User: One arginine stands out on this target, a positive charge on a strand with oily residues close by. The target is LolA, the outer membrane lipoprotein carrier protein, from Fusobacterium. I have its sequence and a 67-residue minibinder to start from.
Target: MKKWILTCFLLIFFTAFSSEKRISNIKNLAFSTQETLVVNSGERETGYDVKFQVPDKIRKEITFPEMNKGELYIYNGNEKTIYLPIFQQVTHEKISSDENRIIEVINYIFEKEKKDINFRKKYYNNEIKEISLEDGVTIKFNKFEKINGYLLPVSFELFDNDIKIGVINIKNYQIDPKFDGKEFVLE
Starting binder: MRYRRFTKEEEEEEKRLEKELEKLIKEYKERRRRGEGGGDDEDLEALKEELRRLMEKYYKYVPYYQF

Structure prediction before any mutation:
């Protein structure tokens, strides 16, 4: 009787211990993005690959349109580094506010999932449909997917005063890829 | 930076800059290829500076296209 009870206890403990995958534990992300901006004359699409070290180190490489392909935007500290392949030229600028909405959204949900128990419960119950950013931009989530057991957004829309301003689609998530420190500086 | 709607004038300017940039980028690449290893080319440097000036104007619009 005690032996059987111990065996069942170990199985329950083992399964409970192995099932938890919390997004706030992610340290590094890589993914591909397609952005669609709504403009007066229709829609404008931009694609880029991201490497992100939580919370504030970002590498973006433009994949389309062709005119901009290969441009790099590296965010580290208070500066961004821009590489323009047409000139083989590096430029340094100060980071303005409200850059990298994808990263702002990711940081928002990671922080809320970490620190707000009610948000965390809703998030893992698929009840988070919308968030509001500090500047009043509203994010409406279209789709989440599990990637290596982590629940992550893969499509969302951006609204300013109830007017749709764009769509972000994310694919090819890599969870905790190894970064060797060269990703956030220009070679 | 805040996302905002471009005025019609801003959209037209952005499109104009794209067309000019495509033309100048092609010309710059062709001149650079012909003049590679040739030393000083004042016309190439002038073209590079005009291209840089247009790129700087164009990139004022790029942050509004990237979320």
């Amino acid at each position: 009787m005690k032996k059987w009870i111990l065996t069942c206890f170990l199985l329950i403990f083992f399964t409970a211990f192995s099932s938890e995958k919390r997004i706030s534990n992610i340290k590094n992300l890589a993914f591909s993005t397609q952005e669609t901006l709504v403009v007066n004359s229709g829609e404008r699409e931009t694609g880029y690959d991201v490497k992100f070290q939580v919370p504030d180190k970002i590498r973006k490489e433009i994949t389309f349109p062709e005119m901009n392909k290969g441009e790099l935007y590296i965010y580290n500290g208070n500066e961004k580094t821009i590489y323009l392949p047409i000139f083989q030229q590096v430029t340094h600028e100060k980071i303005s506010s409200d850059e990298n909405r994808i990263i702002e959204v990711i940081n928002y949900i990671f922080e809320k999932e970490k620190k707000d128990i009610n948000f965390r419960k809703k998030y893992y119950n698929n009840e988070i449909k919308e968030i509001s950013l500090e500047d009043g931009v509203t994010i409406k989530f279209n789709k989440f997917e599990k990637i290596n057991g982590y629940l992550l957004p893969v499509s969302f829309e951006l609204f300013d005063n109830d007017i749709k301003i764009g769509v972000i689609n994310i694919k090819n998530y890599q969870i905790d890829p190894k970064f060797d420190g060269k990703e956030f500086v220009l070679e | 930076m805040r996302y905002r709607r471009f005025t019609k004038e801003e959209e037209e300017e952005e499109k104009r800059l794209e067309k000019e940039l495509e033309k100048l980028i092609k010309e710059y690449k062709e001149r650079r290829r012909r003049g590679e290893g040739g030393g000083d080319d004042e016309d190439l440097e002038a073209l590079k500076e005009e291209l840089r000036r247009l790129m700087e104007k164009y990139y004022k619009y790029v942050p509004y296209y990237q979320f």
What is the arginine doing?

Advisor: It is the target's Arg44, and in the starting model the binder's Glu14 and Glu18 both pair with its charge, while Tyr58 hydrogen-bonds to it. Binder helices 1 and 2 also cover the target's Met67, Ile86 and Phe87, and the binder's last residue, Phe67, lies among Leu37, Arg101 and Leu158. Nothing here was measured: the structures are modelled, and each edit's effect is inferred from how well a structure prediction model rates the resulting interface. The starting binder is the first reference.

User: Assuming the Arg5Lys + Tyr65Val + Gln66His design were built, would it beat the reference at binding LolA?

Advisor: Probably not; the two are predicted to be about even, so the reference stays. All three positions are in the binder's end loops. In the reference, Tyr65 rests on the target's Leu37, Gln66 hydrogen-bonds to Lys60, and Arg5 only grazes Ile163. The variant's pose is too uncertain to say what replaces those contacts, so the tie goes unexplained.

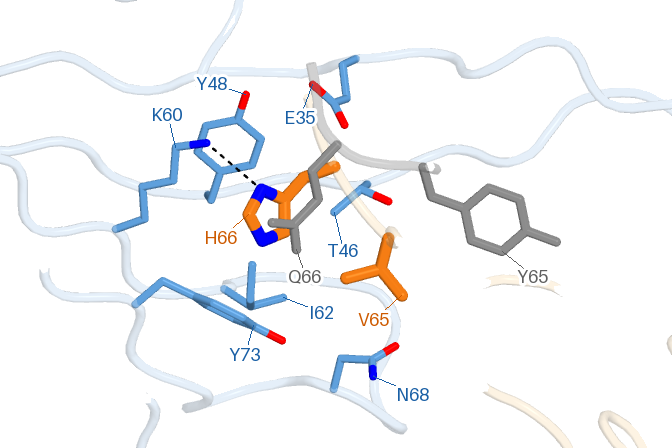
Tyr65Val and Gln66His, with the old side chains in gray, the new ones in orange and target residues including Tyr48 and Lys60 in blue. These views use one predicted model apiece and draw its polar contacts as dashes; the description keeps to bonds found in a majority of the models.

User: Is binding lower or higher after Lys15Ala + Ile25Leu + Tyr28Phe?

Advisor: Neither; predicted binding is essentially the same, and the reference stays. All three sit on helix 1. Lys15 hydrogen-bonds to the target's Ser41, Ile25 covers Met67, and Tyr28 lightly touches Ile86. The new contacts can't be read with confidence. Two of the swaps keep an oily or aromatic side chain, which may be why little changes.

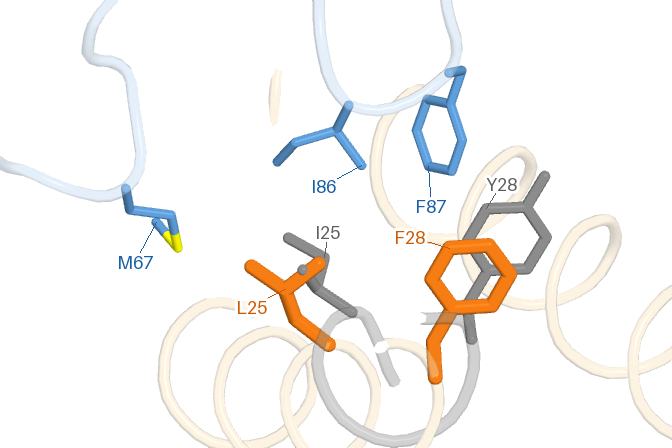
Ile25Leu and Tyr28Phe beside the target's Met67, Ile86 and Phe87.

User: Tyr3Phe + Lys29Arg + Met55Phe + Phe67Leu: good idea or bad idea?

Advisor: Neither, really; predicted binding holds steady and the reference is unchanged. In the N-terminal loop, Phe3 trades Arg101 for Leu37 and keeps Ile165. Arg29, on helix 1, stays against Ile86. On helix 2, Phe55 adds Ile86 to Met55's contact with Phe87. At the C-terminus, Leu67 keeps most of Phe67's contacts but loses Leu158, perhaps because it is smaller. Gains and losses may simply offset.

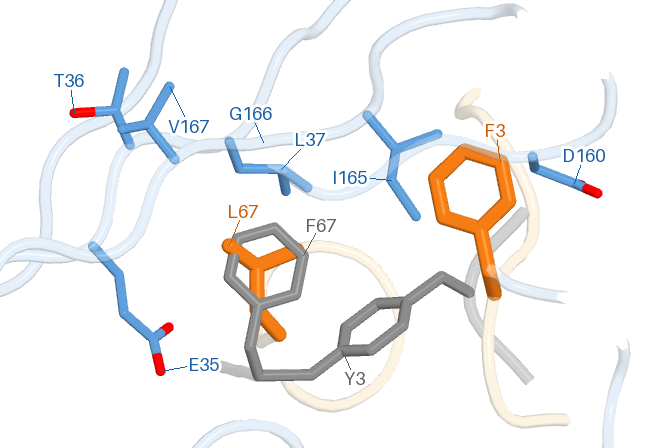
Tyr3Phe and Phe67Leu near the target's Leu37, Ile165 and Gly166.

User: Does Glu11Asn + Glu14Gln + Lys15Ala + Glu18Val undermine what the reference does well?

Advisor: No, it is predicted to keep pace, though not to pull ahead, so the reference stays. These helix 1 edits cost a lot of contacts. Glu11 had hydrogen-bonded to the target's Asn40 and Ser41, and Asn11 only brushes Asn40. Gln14 keeps a hydrogen bond to Arg44 but, being neutral, no charge pairing, and Val18 has none either. Tyr3 gains Leu37, but the contacts don't really explain the tie.

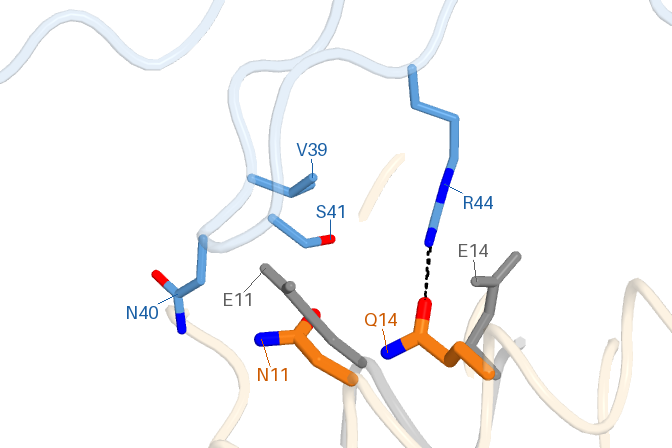
Glu11Asn and Glu14Gln facing the target's Val39, Asn40, Ser41 and Arg44.

User: Would a Phe6Leu + Glu22Asn + Lys29Arg + Tyr65Val design beat the reference?

Advisor: Most likely, yes; it is predicted to bind better, and all four edits carry forward. Arg29 now pairs with the target's Glu66, a match of opposite charges, where Lys29 lay on Ile86. In the C-terminal loop, Val65 moves from Leu37 to Tyr48 and Lys60, while neighboring Gln66 takes up Leu37. Leu6 keeps the backbone hydrogen bond to Asn40, and Asn22 grazes Met67 as Glu22 did. Which edit matters most can't be separated.

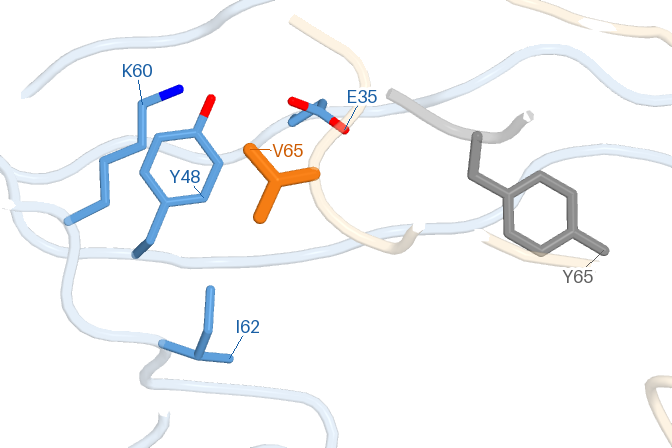
Tyr65Val near the target's Tyr48, Lys60 and Ile62, with the old binder laid onto the new pose.

User: Is binding lower or higher after Tyr3Glu + Glu11Leu + Tyr28Ser + Tyr59Ser?

Advisor: Lower, by prediction, so the reference stays. Tyr3 rests on the target's Leu37 and hydrogen-bonds to the backbone of Val38; Glu11 hydrogen-bonds to Asn40 and Ser41; Tyr28 covers Ile86; and Tyr59, on helix 2, hydrogen-bonds to Asn68 and Glu71. The variant has no reliable pose. Serine is much smaller than tyrosine, so lost contact area is a plausible part of the drop.

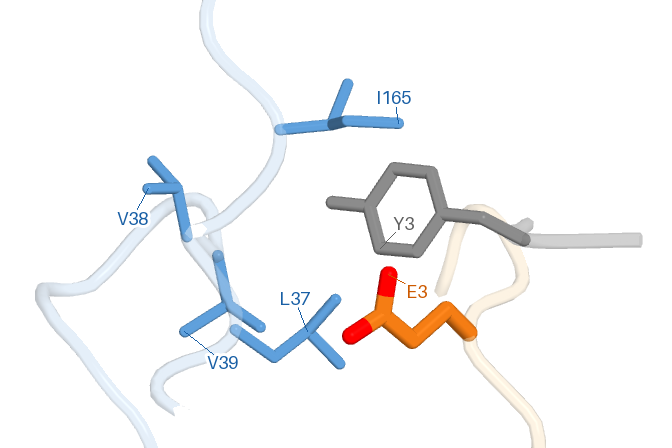
Tyr3Glu near the target's Leu37, Val38 and Ile165, with the variant laid onto the earlier design's pose.

User: Glu11Ala + Leu21Phe + Leu51His + Val62Asn: good idea or bad idea?

Advisor: Bad idea; binding is predicted to drop, and the reference stays. Ala11 cannot make the side-chain hydrogen bonds Glu11 made to Asn40 and Ser41. Leu21 on helix 1 covers the target's Met67, Leu51 on helix 2 covers Phe87, and Val62 in the loop beyond lies on Arg44. Polar side chains at 51 and 62 probably suit those contacts less well, but the new pose is unclear and the edits came together.

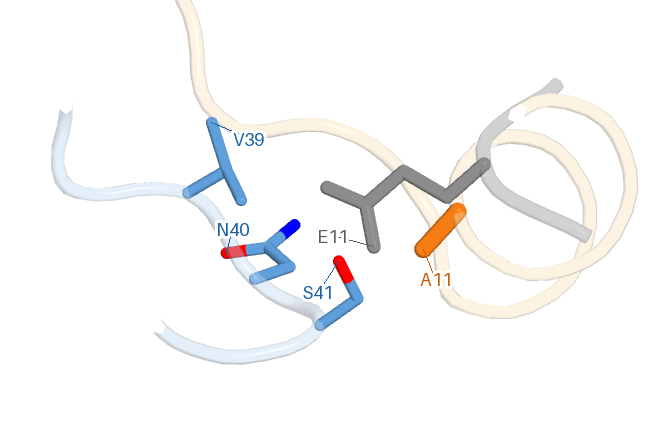
Glu11Ala facing the target's Val39, Asn40 and Ser41.

User: Does Arg2Lys + Glu18Asp + Leu21Val + Leu51Gln undermine the reference?

Advisor: Yes, it is predicted to weaken binding, and the reference stays. Arg2, in the N-terminal loop, pairs with the target's Asp135 but sits near the like charge of Arg101, and lysine keeps that same charge. Glu18 and Leu21 both lie on Met67, and Leu51 on Phe87. Gln51 puts a polar group against an aromatic ring, a likely cost, though no edit is isolated and the new contacts are uncertain.

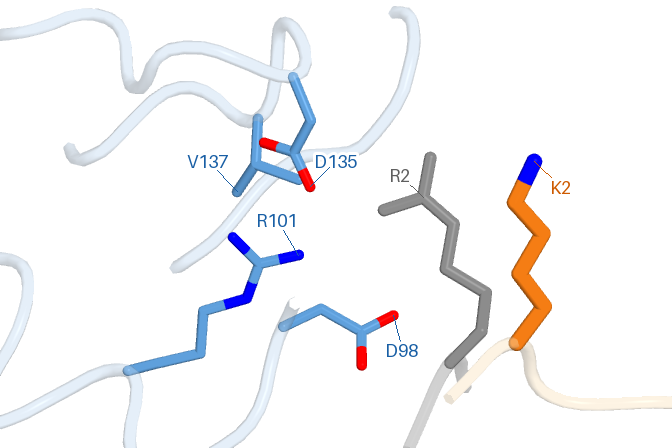
Arg2Lys near the target's Arg101 and Asp135.

User: Would Tyr3Asp + Tyr28Ile + Arg52Thr + Tyr59Arg beat the reference?

Advisor: Probably not; it is predicted to fall short, and the reference stays. Tyr3 would give up an aromatic ring resting on Leu37 for a small, charged side chain, a poor match for an oily neighbor. Arg52, on helix 2, lies on Phe87 and hydrogen-bonds to Gln89, and threonine is much shorter. Tyr28 and Tyr59 lose their rings too. With no dependable pose, the blame can't be divided.

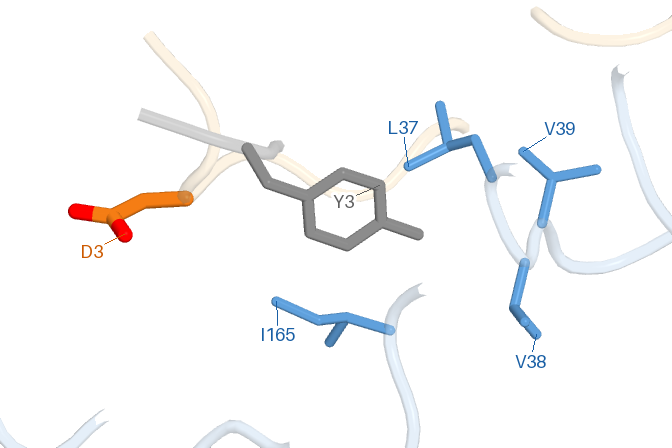
Tyr3Asp near the target's Leu37, Val38 and Ile165, with the variant laid onto the earlier design's pose.

User: Is binding lower or higher after Glu14Trp + Met55Phe?

Advisor: Higher, by prediction, and both edits carry forward. Glu14 had paired with the target's Arg44; Trp14 instead lies across Val39 and Arg44, while Glu18 takes over the charge pairing. That handover probably makes losing Glu14 affordable. Phe55 stays on Phe87, as Met55 did. Some contacts at Asn68, Tyr73 and Tyr48 disappear, so the gain is a net one.

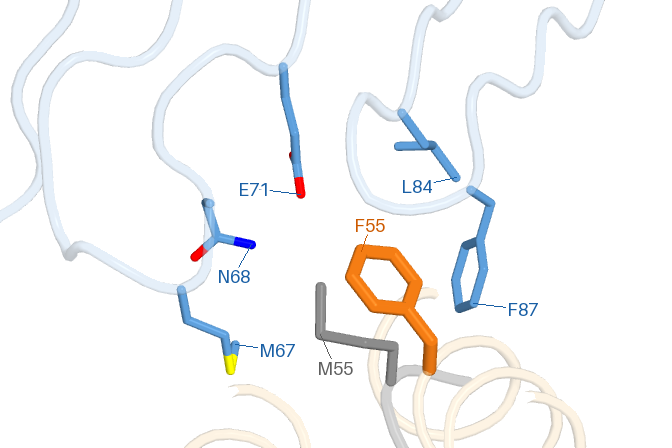
Met55Phe near the target's Met67 and Phe87.

User: Glu11Ile + Gln66His + Phe67Leu: good idea or bad idea?

Advisor: Bad idea; predicted binding drops, and the reference stays. Ile11 still touches the target's Val39 and Asn40, but its oily side chain can't replace Glu11's hydrogen bonds to Asn40 and Ser41. Leu67 loses Leu158 and Ile165, along with a backbone hydrogen bond to Arg101. His66 makes only slight contacts, much as Gln66 did.

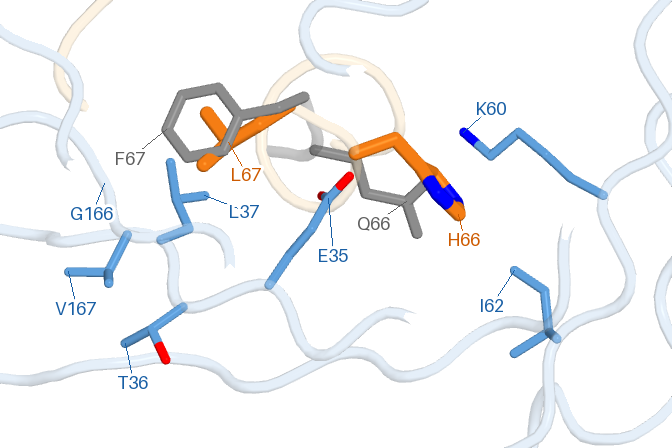
Gln66His and Phe67Leu near the target's Glu35, Leu37 and Lys60.

User: Does Ile25Ala + Tyr28Phe + Lys48Arg undermine the reference?

Advisor: No, it builds on it: predicted binding is far better, and all three edits carry forward. The pose shifts. Arg48, on helix 2, stays on Phe87 and adds a hydrogen bond to the backbone of Ile86. Ala25 keeps Met67 but gives up Ile86, which Phe28 still covers. Asn22 now hydrogen-bonds to the backbone of Glu66 and Met67, while Glu11 loses its contacts with Val39 and Asn40. The smaller Ala25 may help the helix settle closer, but the three edits aren't separated.

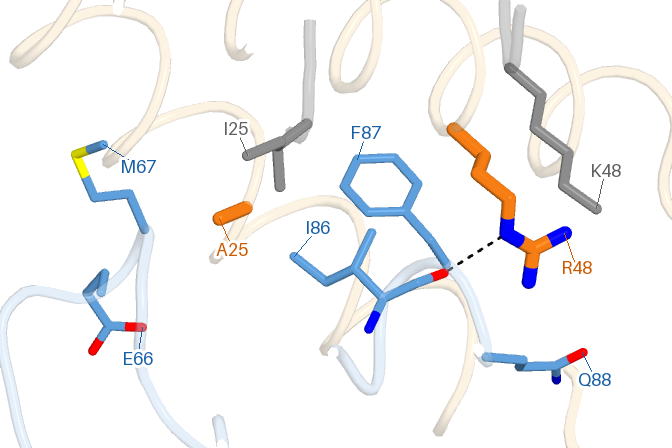
Ile25Ala and Lys48Arg near the target's Glu66, Met67, Ile86 and Phe87.

User: Would Asn22Ser + Arg33Ala + Glu56Asp + Phe67Leu beat the reference?

Advisor: Probably not; it is predicted to fall far short, and the reference stays. Ser22 merely grazes Met67, losing Asn22's hydrogen bonds to the backbone of Glu66 and Met67, probably because it is shorter. Leu67 no longer reaches Arg101 or Leu158. Positions 33 and 56 have no steady target contact before or after, so 22 and 67 are the likelier culprits.

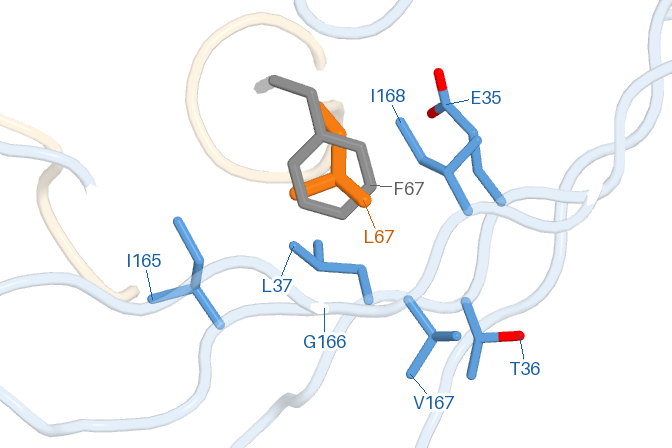
Phe67Leu near the target's Leu37, Ile165 and Ile168.

User: Is binding lower or higher after Val62Ile + Phe67Leu?

Advisor: Far lower, by prediction, and the reference stays. Residue 62 has no steady target contact either way, so suspicion falls on Leu67, though it isn't tested alone. It keeps most of Phe67's neighbors and loses Leu158. The pose also shifts, and Asn22 loses its hold on Glu66 and Met67. The missing aromatic ring may matter, but the contacts at 67 alone look too similar to account for so large a drop.

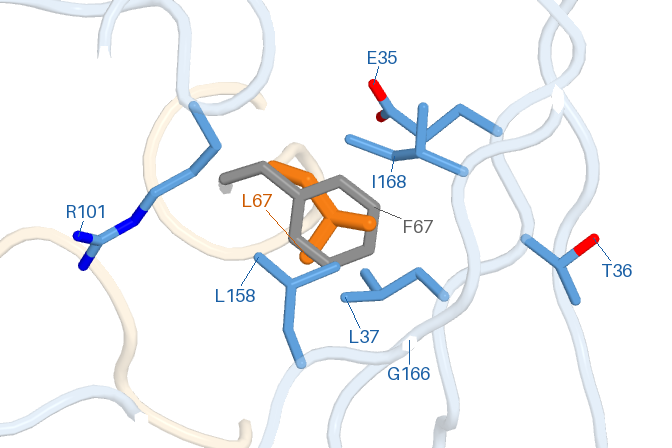
Phe67Leu near the target's Leu37, Arg101 and Leu158.

User: Glu11Gln + Lys26Glu + Arg52Lys + Phe67Tyr: good idea or bad idea?

Advisor: Bad idea; binding is predicted to drop sharply, and the reference stays. Tyr67 leaves the oily site altogether, only grazing the target's Ser96 and Asp98. On helix 1, Lys26 lay against Glu66, and Glu26 makes no steady contact, plausibly because like charges repel. Gln11 swaps a hydrogen bond to Ser41 for contact with Asn40, and Lys52 stays on Phe87.

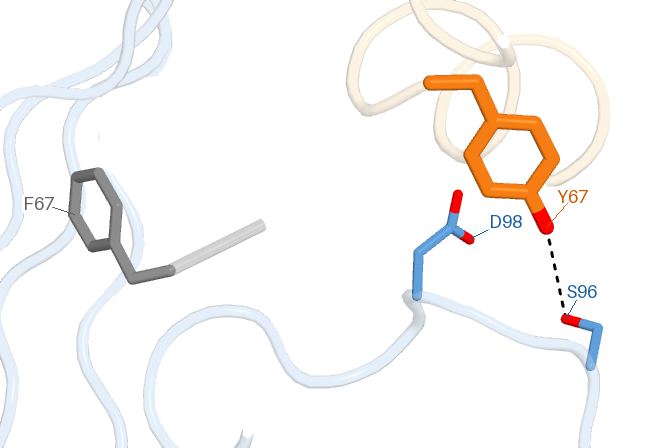
Phe67Tyr near the target's Ser96 and Asp98, with the old binder laid onto the new pose.

User: Does Trp14Ala + Leu21Ala + Lys60Ala + Phe67Tyr undermine the reference?

Advisor: No, it improves on it: binding is predicted to be better, and all four edits carry forward. This time Tyr67 stays in the site, touching Leu37, Arg101, Leu158 and Ile165, with a backbone hydrogen bond to Glu35. Ala21 still meets Met67. Ala14 gives up Val39 and only brushes Ser41, but the N-terminal loop gains contacts with Asn40 and Ser41. Residue 60 touches nothing steadily. A tyrosine can offer both an aromatic ring and a polar group here, but its credit can't be separated from the rest.

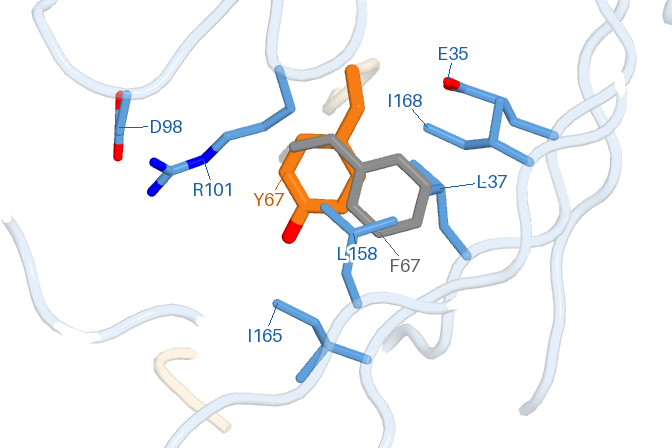
Phe67Tyr near the target's Leu37, Arg101, Leu158 and Ile165.

User: Which design is best overall, and what does this target want from a binder?

Advisor: The last one is the overall best, predicted to bind far better than the starting binder.
Final binder: MRYRRLTKEEEEEAKRLEKEANKLAKEFRERRRRGEGGGDDEDLEALREELRRLFEKYYAYVPYVQY

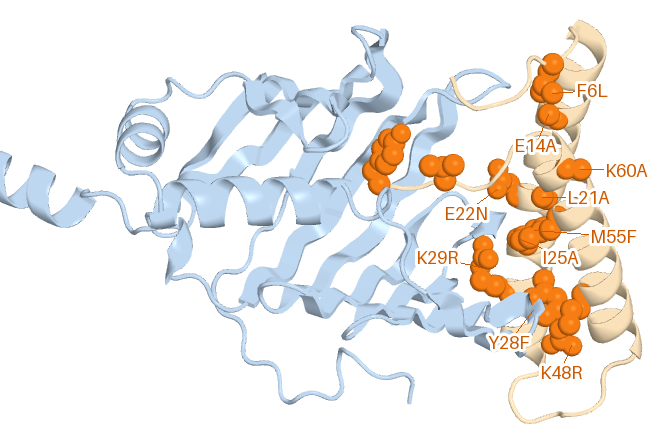
The whole final complex, with the target in pale blue, the binder in pale orange and the side chains that differ from the start as orange spheres.

Advisor: The predictions favor an oily and aromatic face on the two helices, edged with well-placed charges. Against Met67, Ile86 and Phe87, they favor Phe28, Leu51 and Phe55, with small alanines at 21 and 25. Histidine or glutamine at 51 appears only in weaker designs, as do phenylalanine and valine at 21.

Around that patch, Asn22 and Arg48 reach the target's backbone, Lys26 and Arg29 suit Glu66, and Glu18 answers Arg44. Glu14 proves dispensable once Glu18 does that job. Arg52 and Tyr59 look worth keeping, since every design that changes them is predicted to be weaker, though always with other edits present.

At the C-terminus, an aromatic residue at 67 is the safer choice. Leucine there ties once and otherwise comes with losses, while tyrosine appears in both a sharp drop and a gain, so its value depends on its surroundings. At position 3, aspartate and glutamate are best avoided beside Leu37, and phenylalanine merely ties. Replacing Glu11 never helps, even though its contacts fade in the later designs. Most edits were tried in groups, so these are leanings, and whether any of these designs really binds is unknown.